How can a helical binder cover a β-sheet surface where aromatic and aliphatic side chains lie among charged ones? That is the problem posed by this site on an RHS repeat domain-containing protein from Enterobacteriaceae, approached here with a 67-residue minibinder. Every structure is modeled, and every statement about binding is a prediction from that modeled interface, not a measurement.

Target sequence: MRADGGAETFRYDGEGKIALHTGAMGQTTRYRHGAFDLLREVEDAGGQRILCHYDGAARLTQLTRSGNQQWRLHYDAAGQMAGEEDWSGRRTVYIRDEQGRLAEKHRPDGSVWRYAR

Starting binder: MDERVAELIRIIREAIRQLGEDDASPVLFVELLSQLQAEASKRPELREAREEIAAELLEAYERRRNR

A model of the two together, with the target as the first chain:
Amino acid sequence: MRADGGAETFRYDGEGKIALHTGAMGQTTRYRHGAFDLLREVEDAGGQRILCHYDGAARLTQLTRSGNQQWRLHYDAAGQMAGEEDWSGRRTVYIRDEQGRLAEKHRPDGSVWRYAR
Amino acid sequence: MDERVAELIRIIREAIRQLGEDDASPVLFVELLSQLQAEASKRPELREAREEIAAELLEAYERRRNR
């Protein structure tokens, strides 16, 4: 039985954003924000950290974590996500219609989802 | 209540549900959390709901990642 009755708690940074979340089981998740309110880092209860990287347009371009692992995001000329590569380098490709709406998602296993309009 | 804020809350919760039902993408988690924190700075209604929404987001993400 948890000593605090299992309540979740939150602590905030000096800018008023959630910086620490303690879950009902006592597990902690830490968040660090930077300039322009962008999330820069998440640390889970096991101590694994994900670092968030952005381009000059404040679009998320890469996540990094321990073990030299990275998750990459690629954008088309219109600024919409065109693909991503997961922690293992597996690719997802996004195909859009002439109106810019997602039409197909090509998953790493070779499957293709086709979106109804 | 501002109908625009209520709509934003509904959209965020739908995205959280999709995160929990689809692949637990760290990208979607990071973007949704960033959006929640940025919008909560601008909208008092979200400030009151922020903790519940953030906990829902984290749980949906962790459930898929740790399965």

What does E31M+L33A+E51R do to the starting design? It is predicted to weaken binding greatly. Originally, L33 in the binder's second helix rests on target Y31 and L39, while E51 in the third meets target F10 and hydrogen-bonds to Y12. The variant cannot be placed reliably, and no single mutation can be blamed.

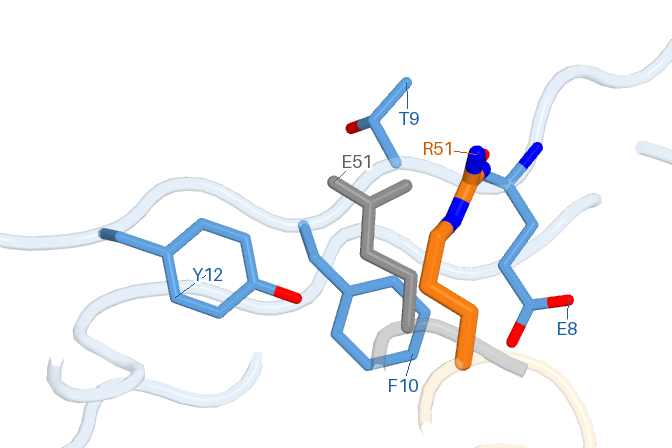
E51R near target E8, T9, F10 and Y12, with the old side chain gray, the new one orange and target residues blue. Each close-up shows one of several predicted models, with close polar atoms joined by dashes; the text counts only contacts that most of the models share.

How does E51V+L58N+R65K fare on the same design? By the model, it is far less likely to bind. All three sites lie in the third helix, where they engaged target F10 and Y12, T29, and D44, respectively. Valine cannot keep the hydrogen bond to Y12, a possible cause, though no dependable complex emerges.

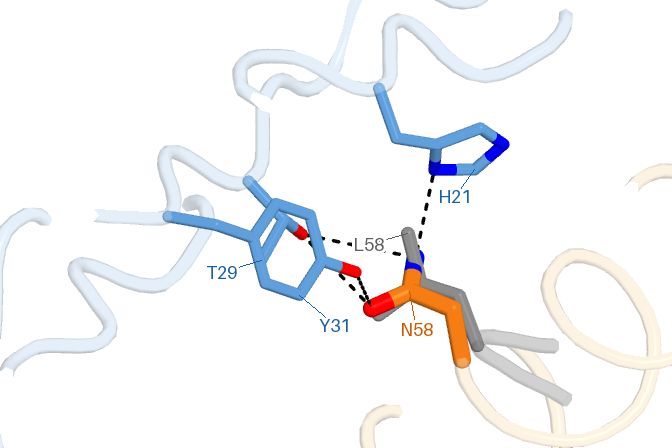
L58N beside target H21, T29 and Y31.

What follows from L32T+L58A+R64Y? Binding is predicted to strengthen greatly, and this variant becomes the running best. Binder position 32 has no lasting contact before or after, A58 only grazes target H21, T29 and Y31 where leucine pressed on T29, and Y64 brushes target W71. The salt bridge to target K105 passes from binder D22 to D23. A smaller residue 58 may let the helices settle differently, but its contribution is not isolated.

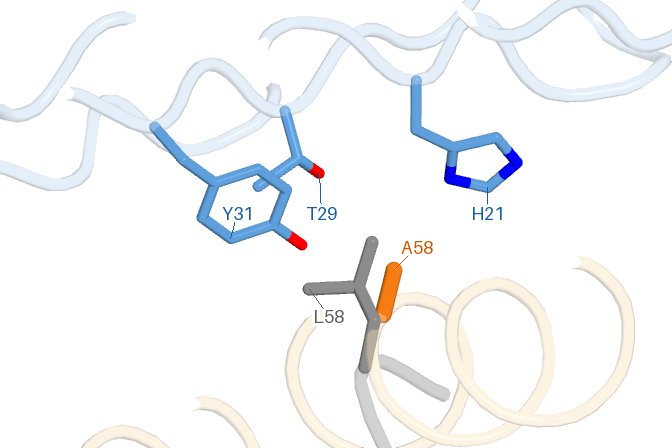
L58A beside target H21, T29 and Y31.

How does the new running best respond to V30I+Q37T+R50A? It becomes much less likely to bind, by the model. I30 adds contacts with target L39 and L60, but T37 and A50 give up hydrogen bonds to the backbone of target I18 and G16. Releasing that loop plausibly outweighs the extra packing.

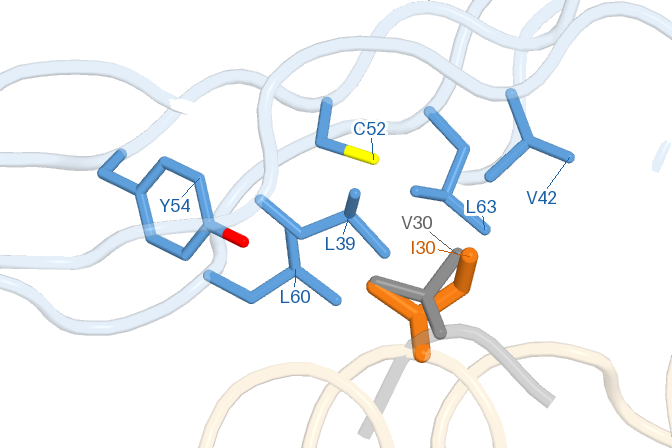
V30I among target L39, C52, L60 and L63.

What about R65M alone? This mutation is predicted to weaken binding. Arginine, near the binder's end, forms a salt bridge with target D44, which neutral methionine scarcely reaches. The lost charge pair is the likely cost.

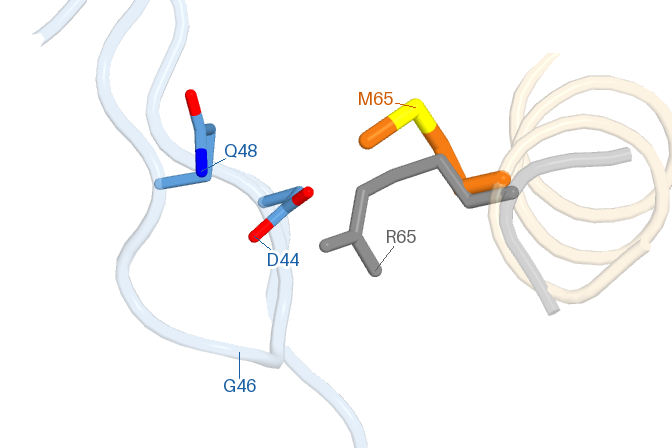
R65M near target D44, G46 and Q48.

And E51L+A55L+R65M? The model makes this variant far less likely to bind and finds no convincing placement. The variant removes the polar partners of target Y12 and D44 and enlarges binder A55, which sat lightly against target E8, F10 and H21. Any of these could contribute.

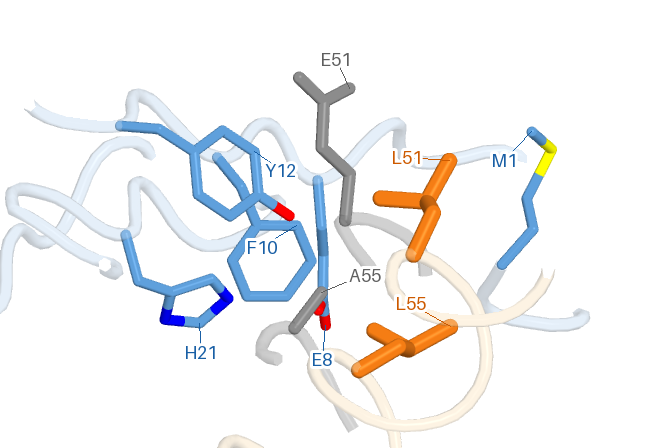
E51L and A55L near target E8, F10, Y12 and H21.

What is the effect of S25T+E31L+E51Q? Binding is predicted to weaken sharply. Binder loop residue 25 loses its contact with target W71, while L31 settles against target L60. Q51 still hydrogen-bonds to target Y12 but no longer packs against it, so keeping that bond is not enough to protect this combination.

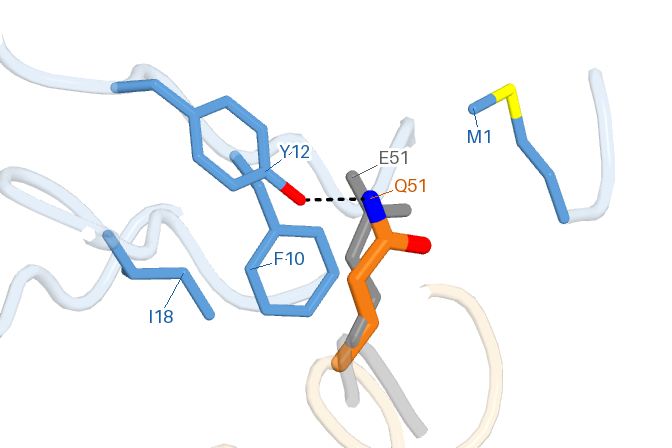
E51Q near target F10, Y12 and I18.

What happens with Y61S? The binder is far less likely to bind, by the model, and has no trustworthy docked position. Y61, in the third helix, only skims target D44 and I50, so its contacts do not explain so large an effect. The ring may help support the binder's own structure.

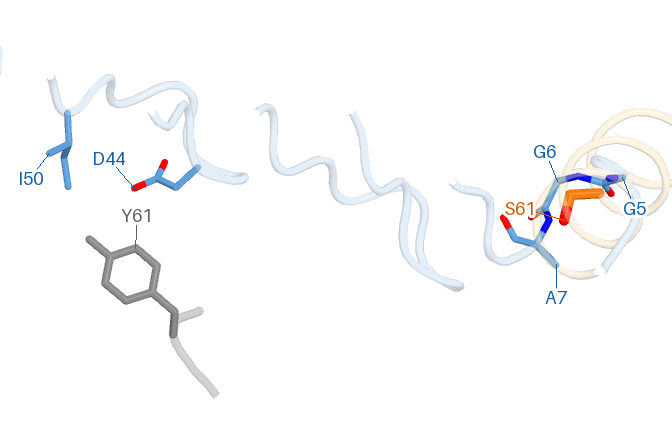
Y61S, laid onto the earlier pose, near target D44 and I50.

Where does S25L+A54S+A58N lead? It is predicted to weaken binding severely, leaving the arrangement unresolved. Binder S25 lay against target W71, A54 just reached target F10 and I18, and A58 sat near target H21, T29 and Y31. Each replacement is larger, so crowding is one possible explanation.

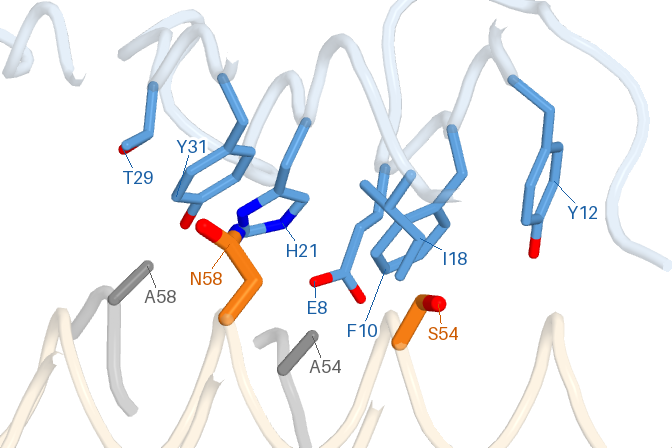
A58N and A54S, laid onto the earlier pose, near target F10, I18, H21, T29 and Y31.

How does E31F compare with the running best? It is less likely to bind, by the model. Glutamate in the second helix made only glancing contacts, whereas phenylalanine packs against target L60, L73 and M81. The added nonpolar contact looks favorable and does not account for the result.

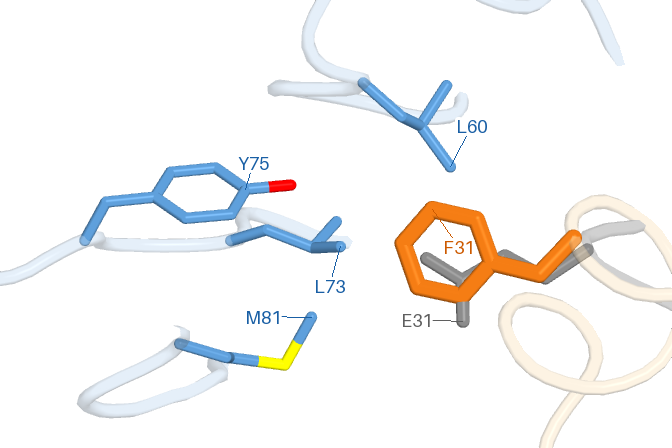
E31F among target L60, L73, Y75 and M81.

What does L33F do? It is predicted to strengthen binding and is carried into the running best. The ring keeps leucine's contacts with target Y31 and L39 and extends to target I18 and H33. Fuller coverage of this partly aromatic patch seems to outweigh the loss of binder Q37's hydrogen bond to the I18 backbone.

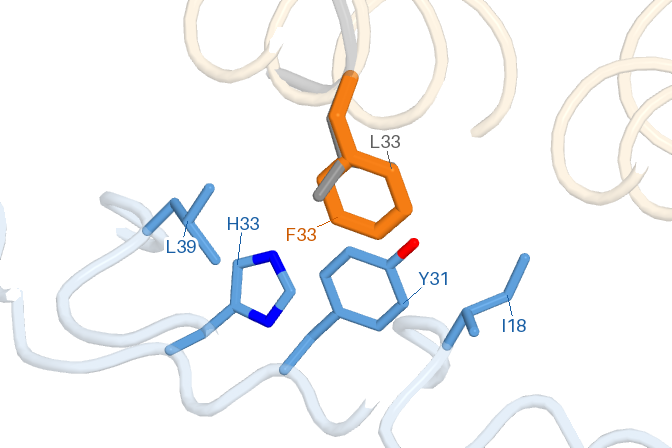
L33F among target I18, Y31, H33 and L39.

With binder F33 in place, what comes of Q37R+A58I+E62R? Binding is much less likely, by the model, and no stable placement is found. Q37 lay against target K17 and I18, so arginine there might be repelled by the lysine. Added bulk at binder position 58, or the charge reversal near target A45, could also matter.

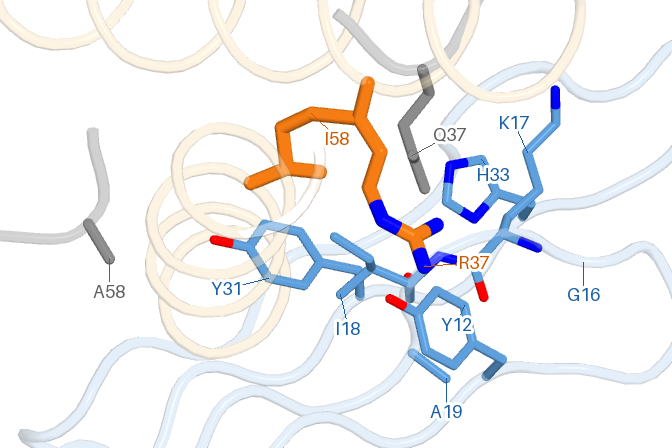
Q37R and A58I, laid onto the earlier pose, near target K17, I18, Y31 and H33.

What does E51V do by itself? It is predicted to weaken binding greatly, with no reliable complex remaining. Short, branched valine lacks glutamate's reach across target F10 and Y12 and cannot accept the tyrosine's hydrogen bond. This isolates position 51 as important and suggests that it contributed to the earlier losses in which it changed.

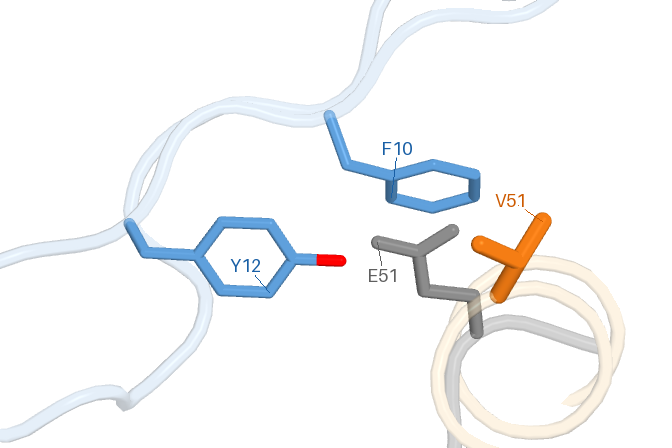
E51V beside target F10 and Y12.

How does A55T turn out? The model rates it less likely to bind. Threonine turns alanine's faint contacts into packing against target E8 and H21, with a hydrogen bond to E8. However, binder E51, one helical turn away, loses its packing against target Y12, so the new contacts may displace a more useful one.

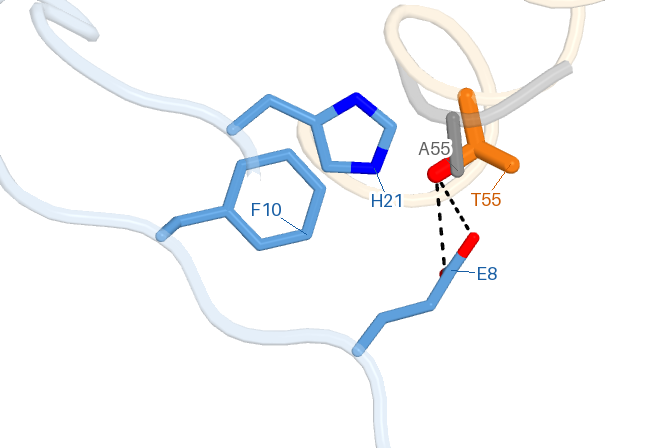
A55T beside target E8, F10 and H21.

What results from F33K+E51S+A58W? Binding is predicted to weaken markedly, and the bound geometry is uncertain. Lysine brings charge to the patch around target I18 and L39, serine shortens the side chain that reached target Y12, and tryptophan adds bulk near target T29. Their separate costs are unknown.

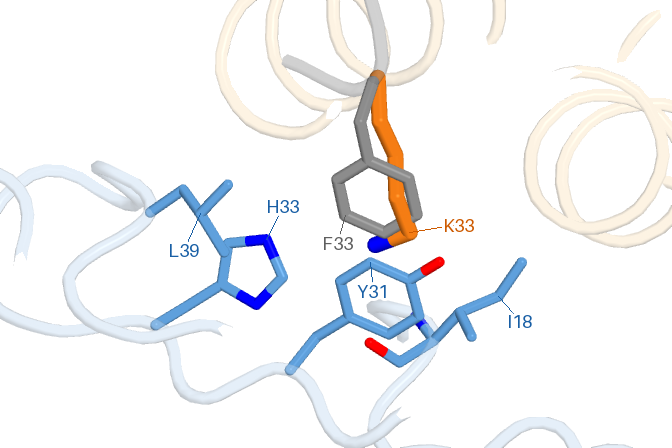
F33K, laid onto the earlier pose, among target I18, Y31, H33 and L39.

And S34M? Predicted binding is about unchanged, so the running best keeps serine. Methionine in the second helix fits against target L39 and Y54, which serine hardly reached, but binder V30 loses contact with target L63. The gains and losses may cancel.

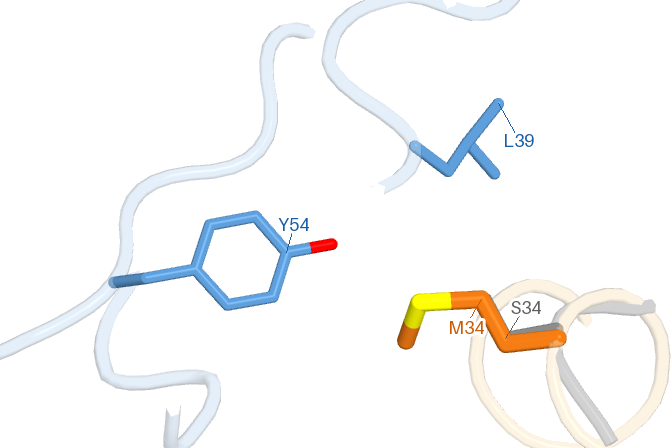
S34M beside target L39 and Y54.

How does R65F fare? By the model, it is far less likely to bind. Phenylalanine lies against target I50 and W87, and its backbone hydrogen-bonds to the target's own R65, but the salt bridge to target D44 is gone. Binder S25, P26 and V27 also lose packing against target W71, W87 and L63, respectively. As with methionine, a nonpolar side chain seems a poor substitute for the charge.

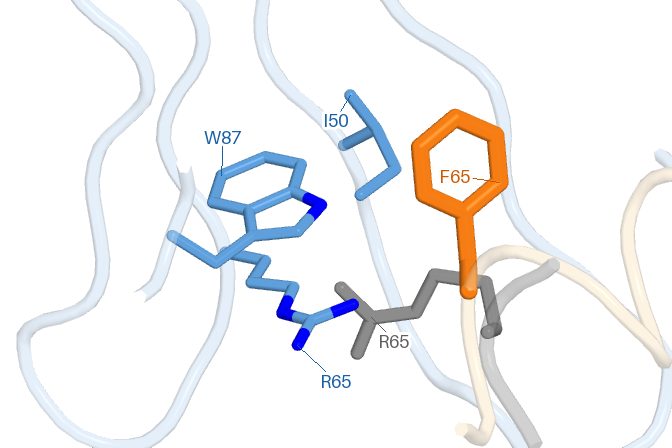
R65F, with the old binder laid onto the new pose, near target I50, R65 and W87.

What does V30A+R50E+A55V do? The model finds this variant much less likely to bind, with no credible placement. Alanine shrinks the side chain that met target C52 and L63, glutamate is unlikely to replace arginine's hydrogen bond to the target G16 backbone, and valine enlarges binder position 55. Any of the three could be responsible.

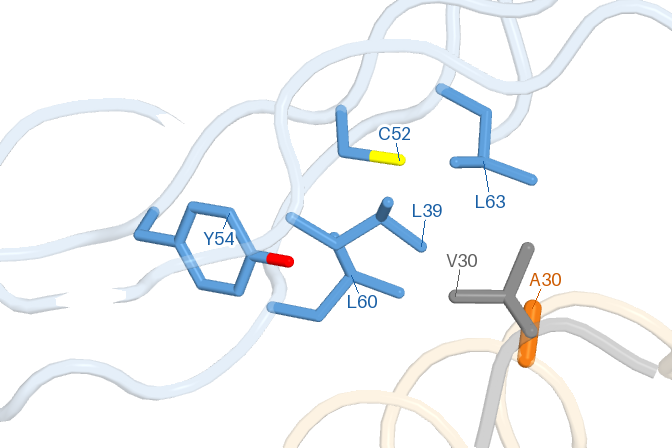
V30A among target L39, C52, Y54, L60 and L63.

What is the effect of E31I? It is predicted to weaken binding greatly. Both the running best's glutamate and the new isoleucine contact target L60, so the local contacts explain little. Elsewhere, binder F33 loses target H33 and binder E51 stops packing against target Y12, suggesting a shift that spreads along the interface.

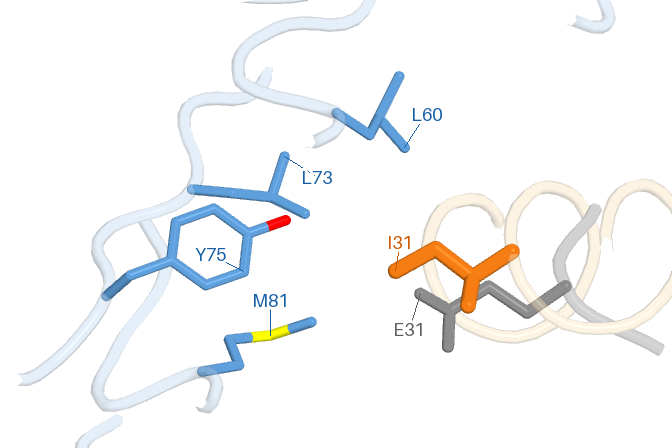
E31I among target L60, L73, Y75 and M81.

The best design overall carries L32T+L33F+L58A+R64Y and is, by the model, far more likely to bind than the start, with a confidently predicted interface.

Final binder: MDERVAELIRIIREAIRQLGEDDASPVLFVETFSQLQAEASKRPELREAREEIAAELAEAYERYRNR

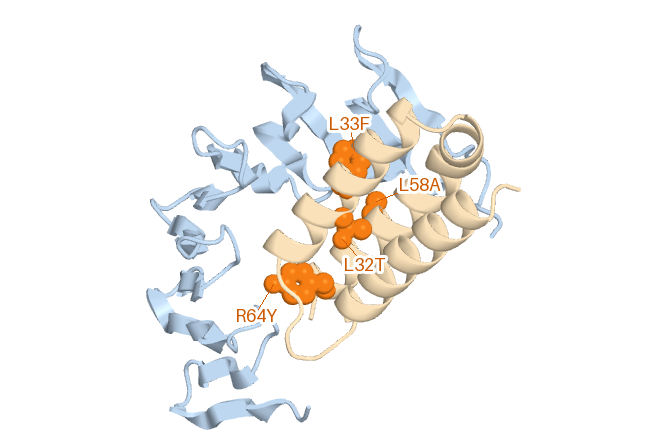
The final complex, with the target pale blue, the binder pale orange and side chains that differ from the start as orange spheres.

The predictions favor a nonpolar face on the binder's second helix: P26 and V27 against target L63 and W71, F29 against target Y31 and V42, V30 against target C52 and L63, and an aromatic F33 spanning target I18, Y31, H33 and L39. Around it they favor specific polar partners, with binder E51 meeting target Y12 and binder R65 pairing with target D44. Binder D23, Q37 and R50 hold target K105 and the G16–I18 loop, though none is tested alone. The model prefers to keep binder E31 and Y61, and small residues at 55 and probably 58. It disfavors trading the charged side chains at 31, 51 or 65 for nonpolar ones, even where the replacement makes new contacts.